# Mutating a minibinder against a bacterial metal-sensitive regulator

The target is a bacterial metal-sensitive transcriptional regulator.

Target sequence: MSKTVALPIYAAECREDMLQRLNKVEGQIRGVARMIEEQRPCAEVLQQLASVQGALKRVTRSVLRNYLEKCATDAIKSGEPGIYDDLMEAIYKFVK

Starting binder: SDPEDFKRLLAKHYFEAKRELRRAREAGDREAEAKARREVEAWERLARFFFPDLDLEDYEEEFG

Co-folded model of the target and the binder:
């Protein structure tokens, strides 16, 4: 355990909201799997998959916003150039 | 959680990167210029991702 006090990567409310959304996405994915097992029409499955993608995109947006806010804070406090470069790489990797 | 605060965060970084780009060009520093140009583009992508209709240049008076 580090001897310095470290700020949490995710604030408690933000973390709880992200996890709650992910739990819902998990249930939706299991629901899609059941629809396929039950031979439900492809159009119905596609509609449900679109809903899953939208829900997951909201989590992605939250994680990215949290990363941006945390990175800005850490870069100011530490002055370490690698933190900002890591953020740039993440943006290019995950944001088209 | 205020969308306007987040828009300003994005704009602030965008204009900081643009200032770095200008400085690099004035110094003739090609490596710094390439890095700064890439950073400007990254902030533009991110702003478009979160707010497709956002025009970052609207914040020039505040952060420019």
């Amino acid at each position: 355990m580090s001897k310095t006090v470290a700020l949490p990567i995710y604030a408690a409310e933000c973390r709880e909201d992200m996890l709650q959304r992910l739990n819902k996405v998990e249930g939706q994915i299991r629901g899609v799997a059941r629809m396929i097992e039950e031979q439900r029409p492809c159009a119905e499955v596609l509609q449900q998959l679109a809903s899953v993608q939208g829900a997951l995109k909201r989590v992605t947006r939250s994680v990215l916003r949290n990363y941006l806010e945390k990175c800005a804070t850490d870069a100011i406090k530490s002055g370490e150039p690698g933190i900002y470069d890591d953020l740039m790489e993440a943006i290019y990797k995950f944001v088209k | 959680s205020d969308p306007e605060d987040f828009k300003r965060l994005l704009a602030k970084h965008y204009f900081e990167a643009k200032r770095e780009l200008r400085r690099a060009r004035e110094a003739g520093d090609r490596e710094a210029e390439a890095k700064a140009r890439r950073e400007v583009e990254a902030w533009e992508r991110l702003a478009r991702f979160f707010f497709p209709d956002l025009d970052l240049e609207d914040y020039e008076e505040e952060f420019g």

Nothing here is measured: every structure and outcome is a computer prediction.

Mutant 1. The starting binder is the first parent, the design to beat, and has no reliable placement on the target. Could its mutations Glu41→Asp + Phe50→Leu, both in helix 2, cost it some grip? Result: Yes, the predicted grip loosens. Placement stays uncertain, so contacts cannot explain why.

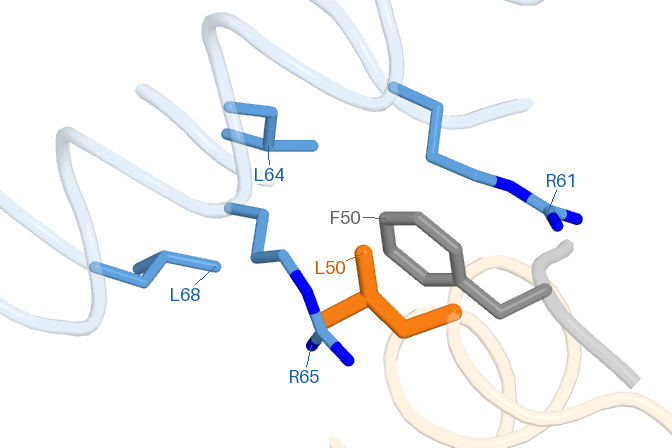
Phe50→Leu, with the old side chain gray, the new one orange, and target Arg61, Leu64, Arg65 and Leu68 blue. Throughout, dashed lines are the polar contacts of just the one model drawn; the description keeps to bonds found in a majority of the models.

Mutant 2. Binder Glu39 and Phe50, in helix 2, have no dependable partners. Does Glu39→Gln + Phe50→His lose affinity? Result: Yes, predicted affinity is lost. The binding mode is again unresolved, and the parent stays.

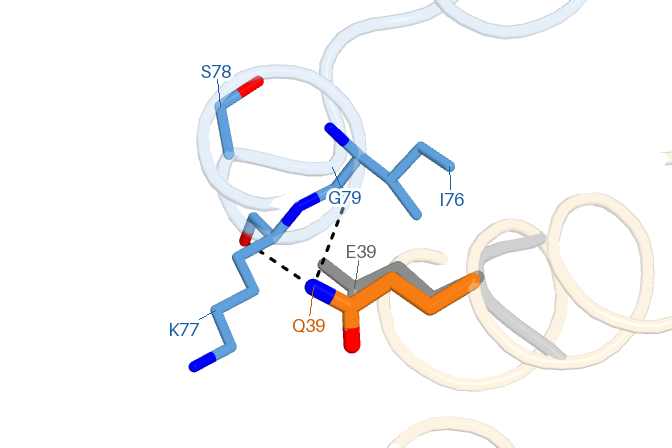
Glu39→Gln by target Ile76, Lys77, Ser78 and Gly79, with the parent overlaid on the mutant's pose.

Mutant 3. Is Glu39→Arg + Phe49→Tyr, again at helix 2 positions without reliable contacts, predicted to bind more strongly? Result: Yes, it appears to, and it becomes the parent. The binder now docks convincingly. Its Arg39 rests on target Tyr84 and Met88 and forms a salt bridge with Asp85, which glutamate would probably repel. Binder Tyr49 lies against target Lys57 and Phe94, with a backbone hydrogen bond to Lys57. Either mutation may contribute.

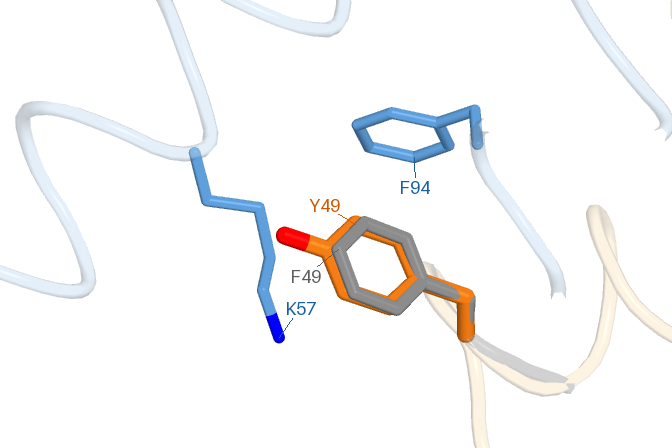
Phe49→Tyr by target Lys57 and Phe94, with the old binder overlaid on the new pose.

Mutant 4. Binder Pro3, in helix 1, grazes target Arg61, while Ala42, in helix 2, sits against target Tyr92. Which better describes Pro3→Asp + Ala42→Ser: stronger than the parent, or weaker? Result: A stronger predicted binder, and the new parent. Asp3 forms a salt bridge with Arg61, Ser42 skims target Met88, Ile91, Tyr92 and Val95, and binder His13 gains a hydrogen bond to target Tyr84. The added polar contacts plausibly help.

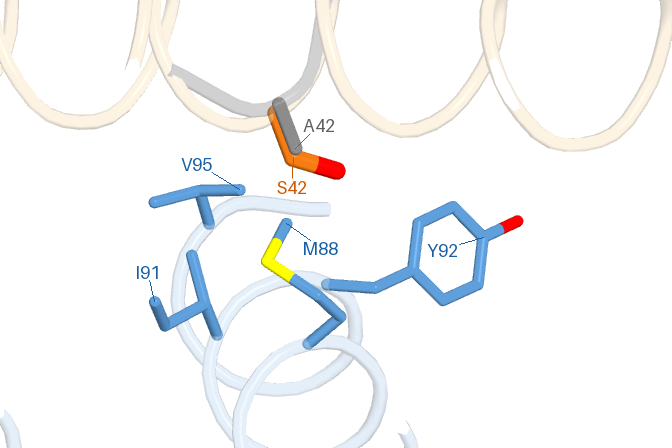
Ala42→Ser by target Met88, Ile91, Tyr92 and Val95.

Mutant 5. Binder Pro52, in a loop, and Phe63, in helix 3, make no lasting target contact. What's the binding outcome of Pro52→Asp + Phe63→Tyr? Result: A predicted reduction. Neither replacement engages the target, but binder helix 1 swaps partners, with Asp2 losing salt bridges to target Arg61 and Arg65. The effect is presumably indirect.

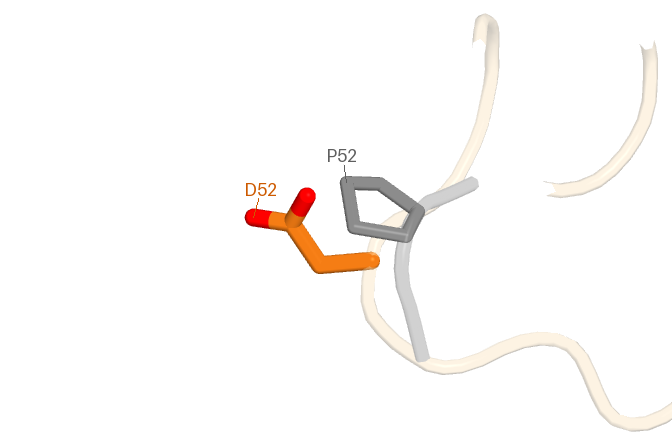
Pro52→Asp, with the parent overlaid on the mutant's pose and no target residue nearby.

Mutant 6. Binder Arg39 meets target Tyr84, Asp85 and Met88, and Arg45 leans on target Val95. Would Arg39→Gln + Arg45→Asn bind more weakly than the parent, or more strongly? Result: More weakly, the prediction suggests. Asn45 still reaches Val95, but Gln39 keeps only Met88, making the lost Asp85 salt bridge a likely cause.

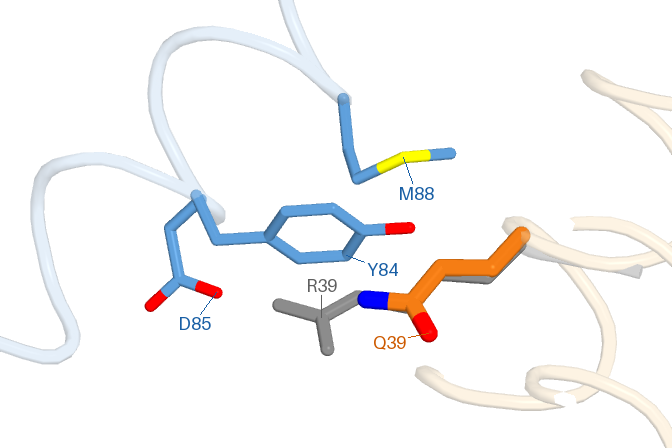
Arg39→Gln by target Tyr84, Asp85 and Met88.

Mutant 7. Binder Phe6, in helix 1, lies against target Arg61 and Arg65, and binder loop residue Phe51 brushes Arg61. Could Phe6→Asp + Phe51→Glu cost some grip? Result: Yes, the predicted grip loosens sharply. Docking becomes unreliable, suggesting that negative charge cannot replace aromatic packing, even beside arginines.

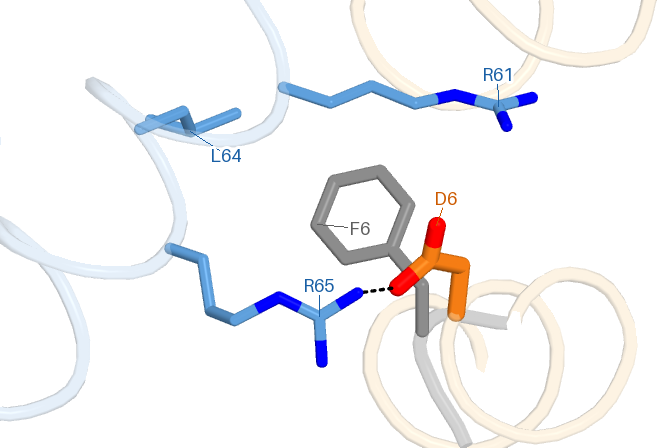
Phe6→Asp by target Arg61, Leu64 and Arg65.

Mutant 8. Binder Asp3 pairs with target Arg61, which binder Phe51 just reaches. Does Asp3→Glu + Phe51→Val lose affinity? Result: No, predicted affinity is roughly preserved, and the parent stays. Glu3 keeps the salt bridge, Val51 has no lasting contact, and binder Phe6 picks up target Leu64. The ring at 51 seems dispensable, which points to Phe6→Asp in mutant 7.

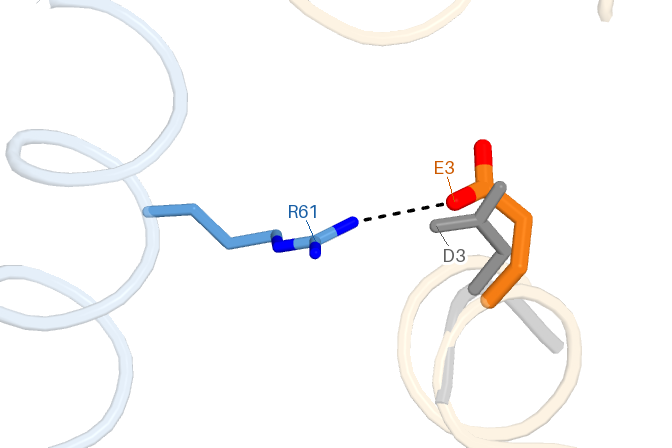
Asp3→Glu by target Arg61.

Mutant 9. Binder Phe6 covers target Arg61 and Arg65, while Leu46, in helix 2, nestles among target Leu64, Ile91, Phe94 and Val95. Is Phe6→Met + Leu46→Glu predicted to bind more strongly? Result: No, it appears to bind far more weakly. No trustworthy placement remains. Burying a charge in that hydrophobic patch is probably costly, though losing the ring may also matter.

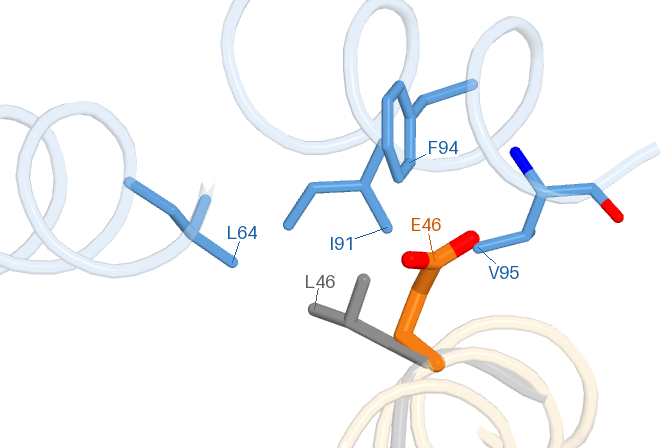
Leu46→Glu by target Leu64, Ile91, Phe94 and Val95, with the mutant overlaid on the parent's pose.

Mutant 10. Binder Arg8 and Glu16, in helix 1, have no consistent target partners. Which better describes Arg8→Lys + Glu16→Tyr: stronger than the parent, or weaker? Result: A stronger predicted binder, and both mutations carry forward. Neither new residue engages the target, so contacts leave the gain unexplained.

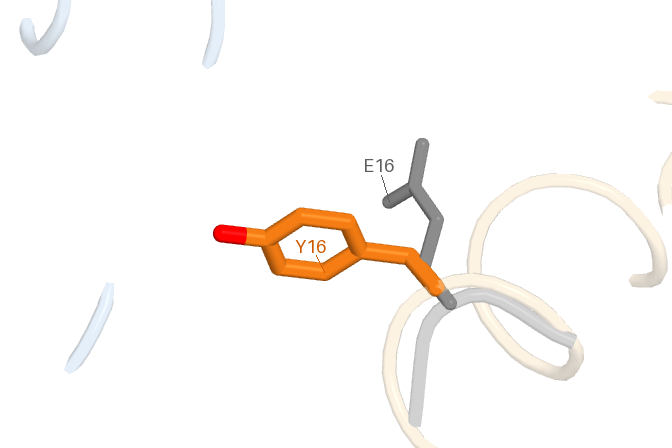
Glu16→Tyr, with no target residue close enough to draw.

Mutant 11. Binder Asp2 holds target Arg61 and Arg65 through salt bridges and backbone hydrogen bonds, and Ser42 skims target Ile91, Tyr92 and Val95. What's the binding outcome of Asp2→Asn + Ser42→Val? Result: A large predicted reduction. Val42 presses against target Met88, Ile91 and Tyr92, but Asn2 keeps only the backbone bond to Arg65, and binder Asp3 and Phe6 leave Arg61. Lost charge or added bulk could be responsible.

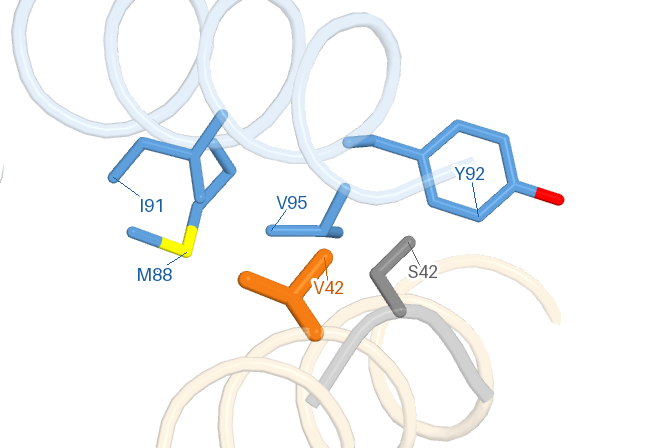
Ser42→Val by target Met88, Ile91, Tyr92 and Val95.

Mutant 12. In binder helix 2, Lys35 forms a salt bridge with target Asp85, and Phe50 sits among target Lys57, Thr60, Arg61 and Leu64. Would Lys35→Tyr + Phe50→Tyr bind more weakly, or more strongly? Result: Far more weakly, by prediction. Tyr50 adds hydrogen bonds to Thr60 and the Arg61 backbone, but Tyr35 hardly reaches Asp85, and binder Leu46 loses Leu64. The new bonds apparently cannot offset the lost salt bridge and packing.

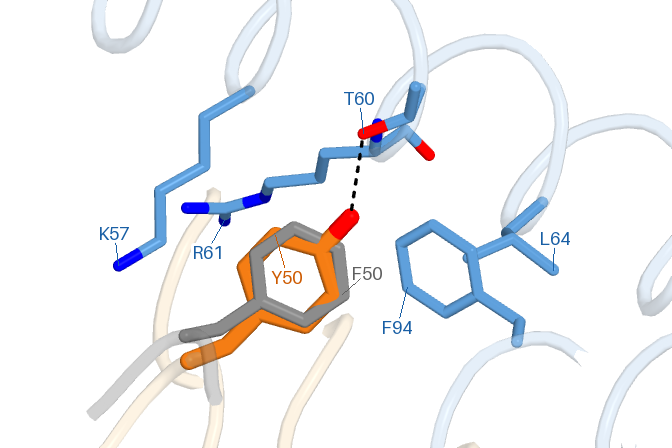
Phe50→Tyr by target Lys57, Thr60, Arg61, Leu64 and Phe94.

Mutant 13. Binder Leu9, in helix 1, touches target Arg65 and Leu68, while Phe50 spans target Lys57, Thr60, Arg61 and Leu64. Could Leu9→Ile + Phe50→His cost some grip? Result: Yes, the modelled grip loosens greatly. Ile9 trades Arg65 for target Glu69, His50 keeps only Thr60 and Arg61, and binder Asp2 releases Arg61. Histidine may be too small and polar here, though isoleucine's branching could also interfere.

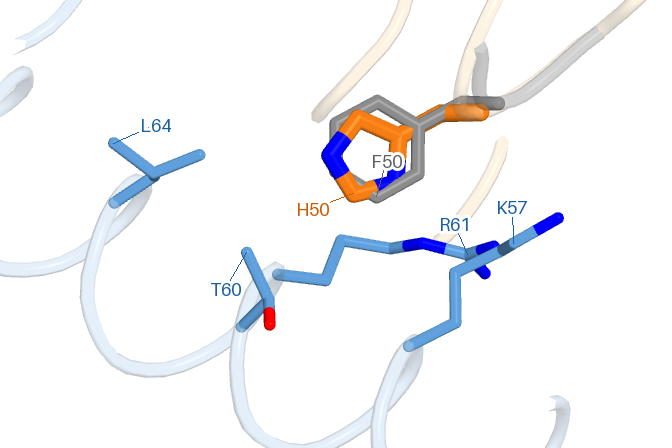
Phe50→His by target Lys57, Thr60, Arg61 and Leu64.

Mutant 14. Binder His13, in helix 1, rests on target Leu68 and Tyr84 and hydrogen-bonds to the latter, while Phe50 fills its site by target Leu64. Does His13→Glu + Phe50→Asn lose affinity? Result: Yes, much predicted affinity is lost. The binder no longer docks reliably, plausibly because these polar side chains cannot pack as the rings do.

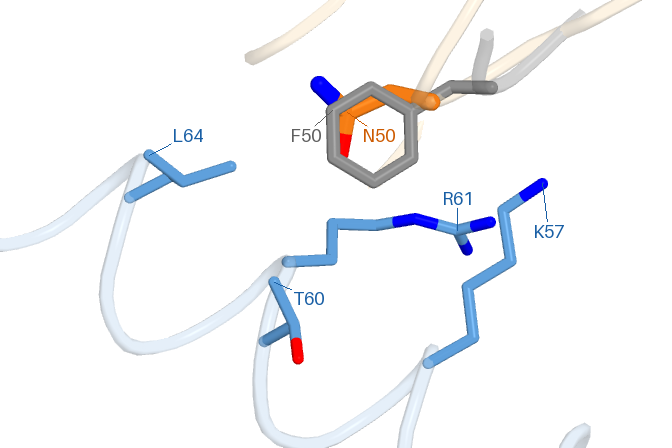
Phe50→Asn by target Lys57, Thr60, Arg61 and Leu64.

Mutant 15. Binder Leu9 meets target Arg65 and Leu68, and Trp43, in helix 2, covers target Leu68, Met88 and Ile91. Is Leu9→Phe + Trp43→Tyr predicted to bind more strongly? Result: No, it appears much weaker. Tyr43 hydrogen-bonds to target Tyr84 but loses Ile91, Phe9 adds target Glu69, and binder Asp2 releases Arg65. Despite extra packing along helix 2, the resized side chains probably fit less well.

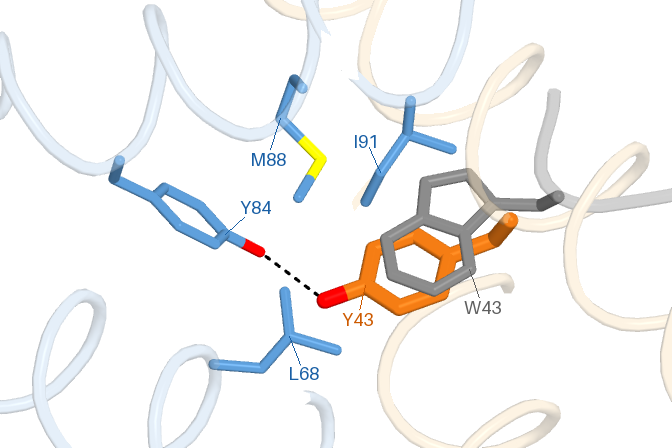
Trp43→Tyr by target Leu68, Tyr84, Met88 and Ile91.

Mutant 16. Binder Phe6 lies on target Arg61 and Arg65, and Arg39 engages target Asp85 and Met88. Which better describes Phe6→Tyr + Arg39→Gln: stronger than the parent, or weaker? Result: A far weaker predicted binder. Tyr6 adds a hydrogen bond to the Arg61 backbone, but other helix 1 contacts slip. As in mutant 6, Gln39 forfeits the Asp85 salt bridge, a likely contributor.

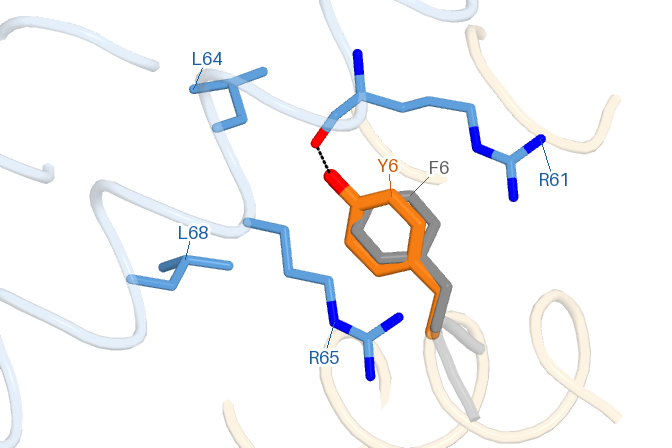
Phe6→Tyr by target Arg61, Leu64, Arg65 and Leu68.

Mutant 17. Binder Phe6 and Leu9 together cover target Arg61, Arg65 and Leu68. What's the binding outcome of Phe6→Leu + Leu9→Ala? Result: A steep predicted reduction. Placement becomes uncertain although both replacements are nonpolar, suggesting that this face needs bulk too.

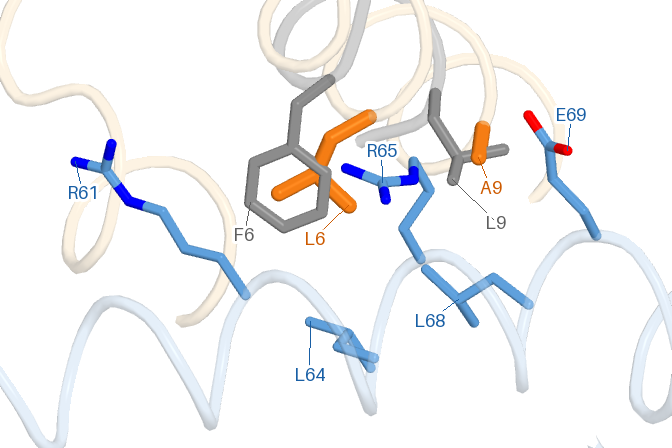
Phe6→Leu + Leu9→Ala by target Arg61, Leu64, Arg65, Leu68 and Glu69.

Mutant 18. Binder Asp3 forms a salt bridge with target Arg61, which binder Phe51 grazes. Would Asp3→Asn + Phe51→Tyr bind more weakly, or more strongly? Result: More strongly, by prediction, making it the parent. Asn3 hydrogen-bonds to Arg61, and Tyr51 only brushes it. Binder Asp2 loses its backbone bond to Arg61 and Leu9 leaves target Arg65, so the contacts offer no clear explanation.

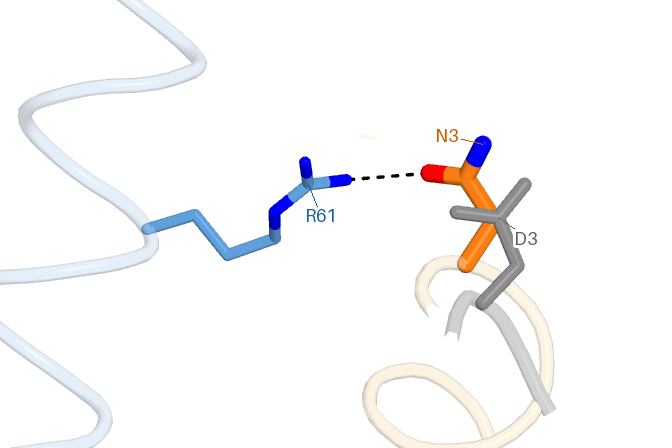
Asp3→Asn by target Arg61.

Mutant 19. Binder Asn3 hydrogen-bonds to target Arg61, and His13 meets target Leu68 and Tyr84. Could Asn3→Asp + His13→Leu cost some grip? Result: Yes, the predicted grip loosens severely. Asp3 regains its salt bridge and binder Asp5 gains one with target Arg65, but Leu13 keeps only Leu68. Since earlier parents tolerate Asp3, losing the packing and hydrogen bond with Tyr84 is the likelier main cause.

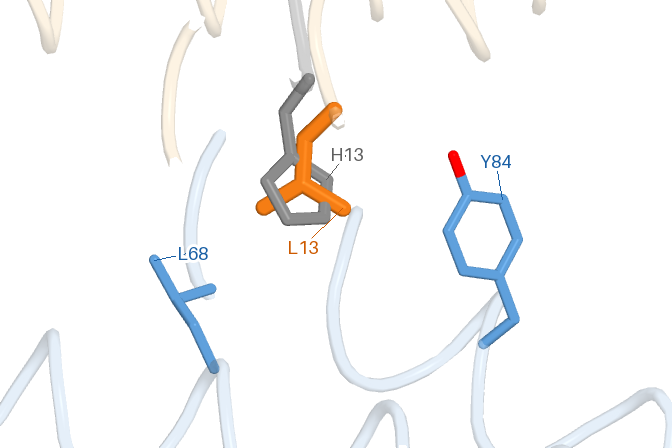
His13→Leu by target Leu68 and Tyr84.

The best design is mutant 18, predicted to bind far better than the start and with a confidently modelled interface. It carries Pro3→Asn + Arg8→Lys + Glu16→Tyr + Glu39→Arg + Ala42→Ser + Phe49→Tyr + Phe51→Tyr.

Final binder: SDNEDFKKLLAKHYFYAKRELRRAREAGDREAEAKARRRVESWERLARYFYPDLDLEDYEEEFG

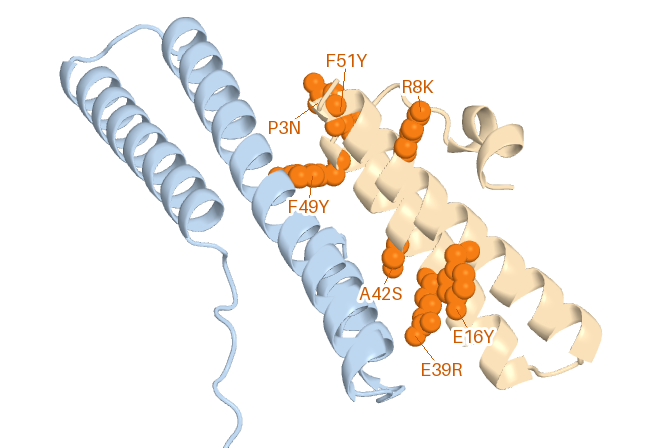
The final complex, with the target pale blue, the binder pale orange and side chains that differ from the start as orange spheres.

What does this target want? Because the mutations come in pairs, each position's role is an inference. The predictions favor a hydrophobic core on binder helix 2: Trp43 over target Leu68, Met88 and Ile91, Leu46 among target Leu64, Ile91, Phe94 and Val95, and Tyr49 and Phe50 around target Lys57. On binder helix 1, they favor Phe6 against target Arg61 and Arg65, Leu9 on target Leu68, and His13 hydrogen-bonded to target Tyr84.

Around that core, they favor complementary charges: binder Asp2 facing target Arg61 and Arg65, and binder Lys35 and Arg39 facing target Asp85. Binder Arg38, never mutated, likewise pairs with target Glu89. A polar side chain suits binder position 3, and a small one seems to suit 42. The predictions disfavor putting charge in the core, shrinking or reshaping its side chains, and neutralizing binder positions 2, 35 or 39, even when the mutant gains a hydrogen bond or salt bridge elsewhere.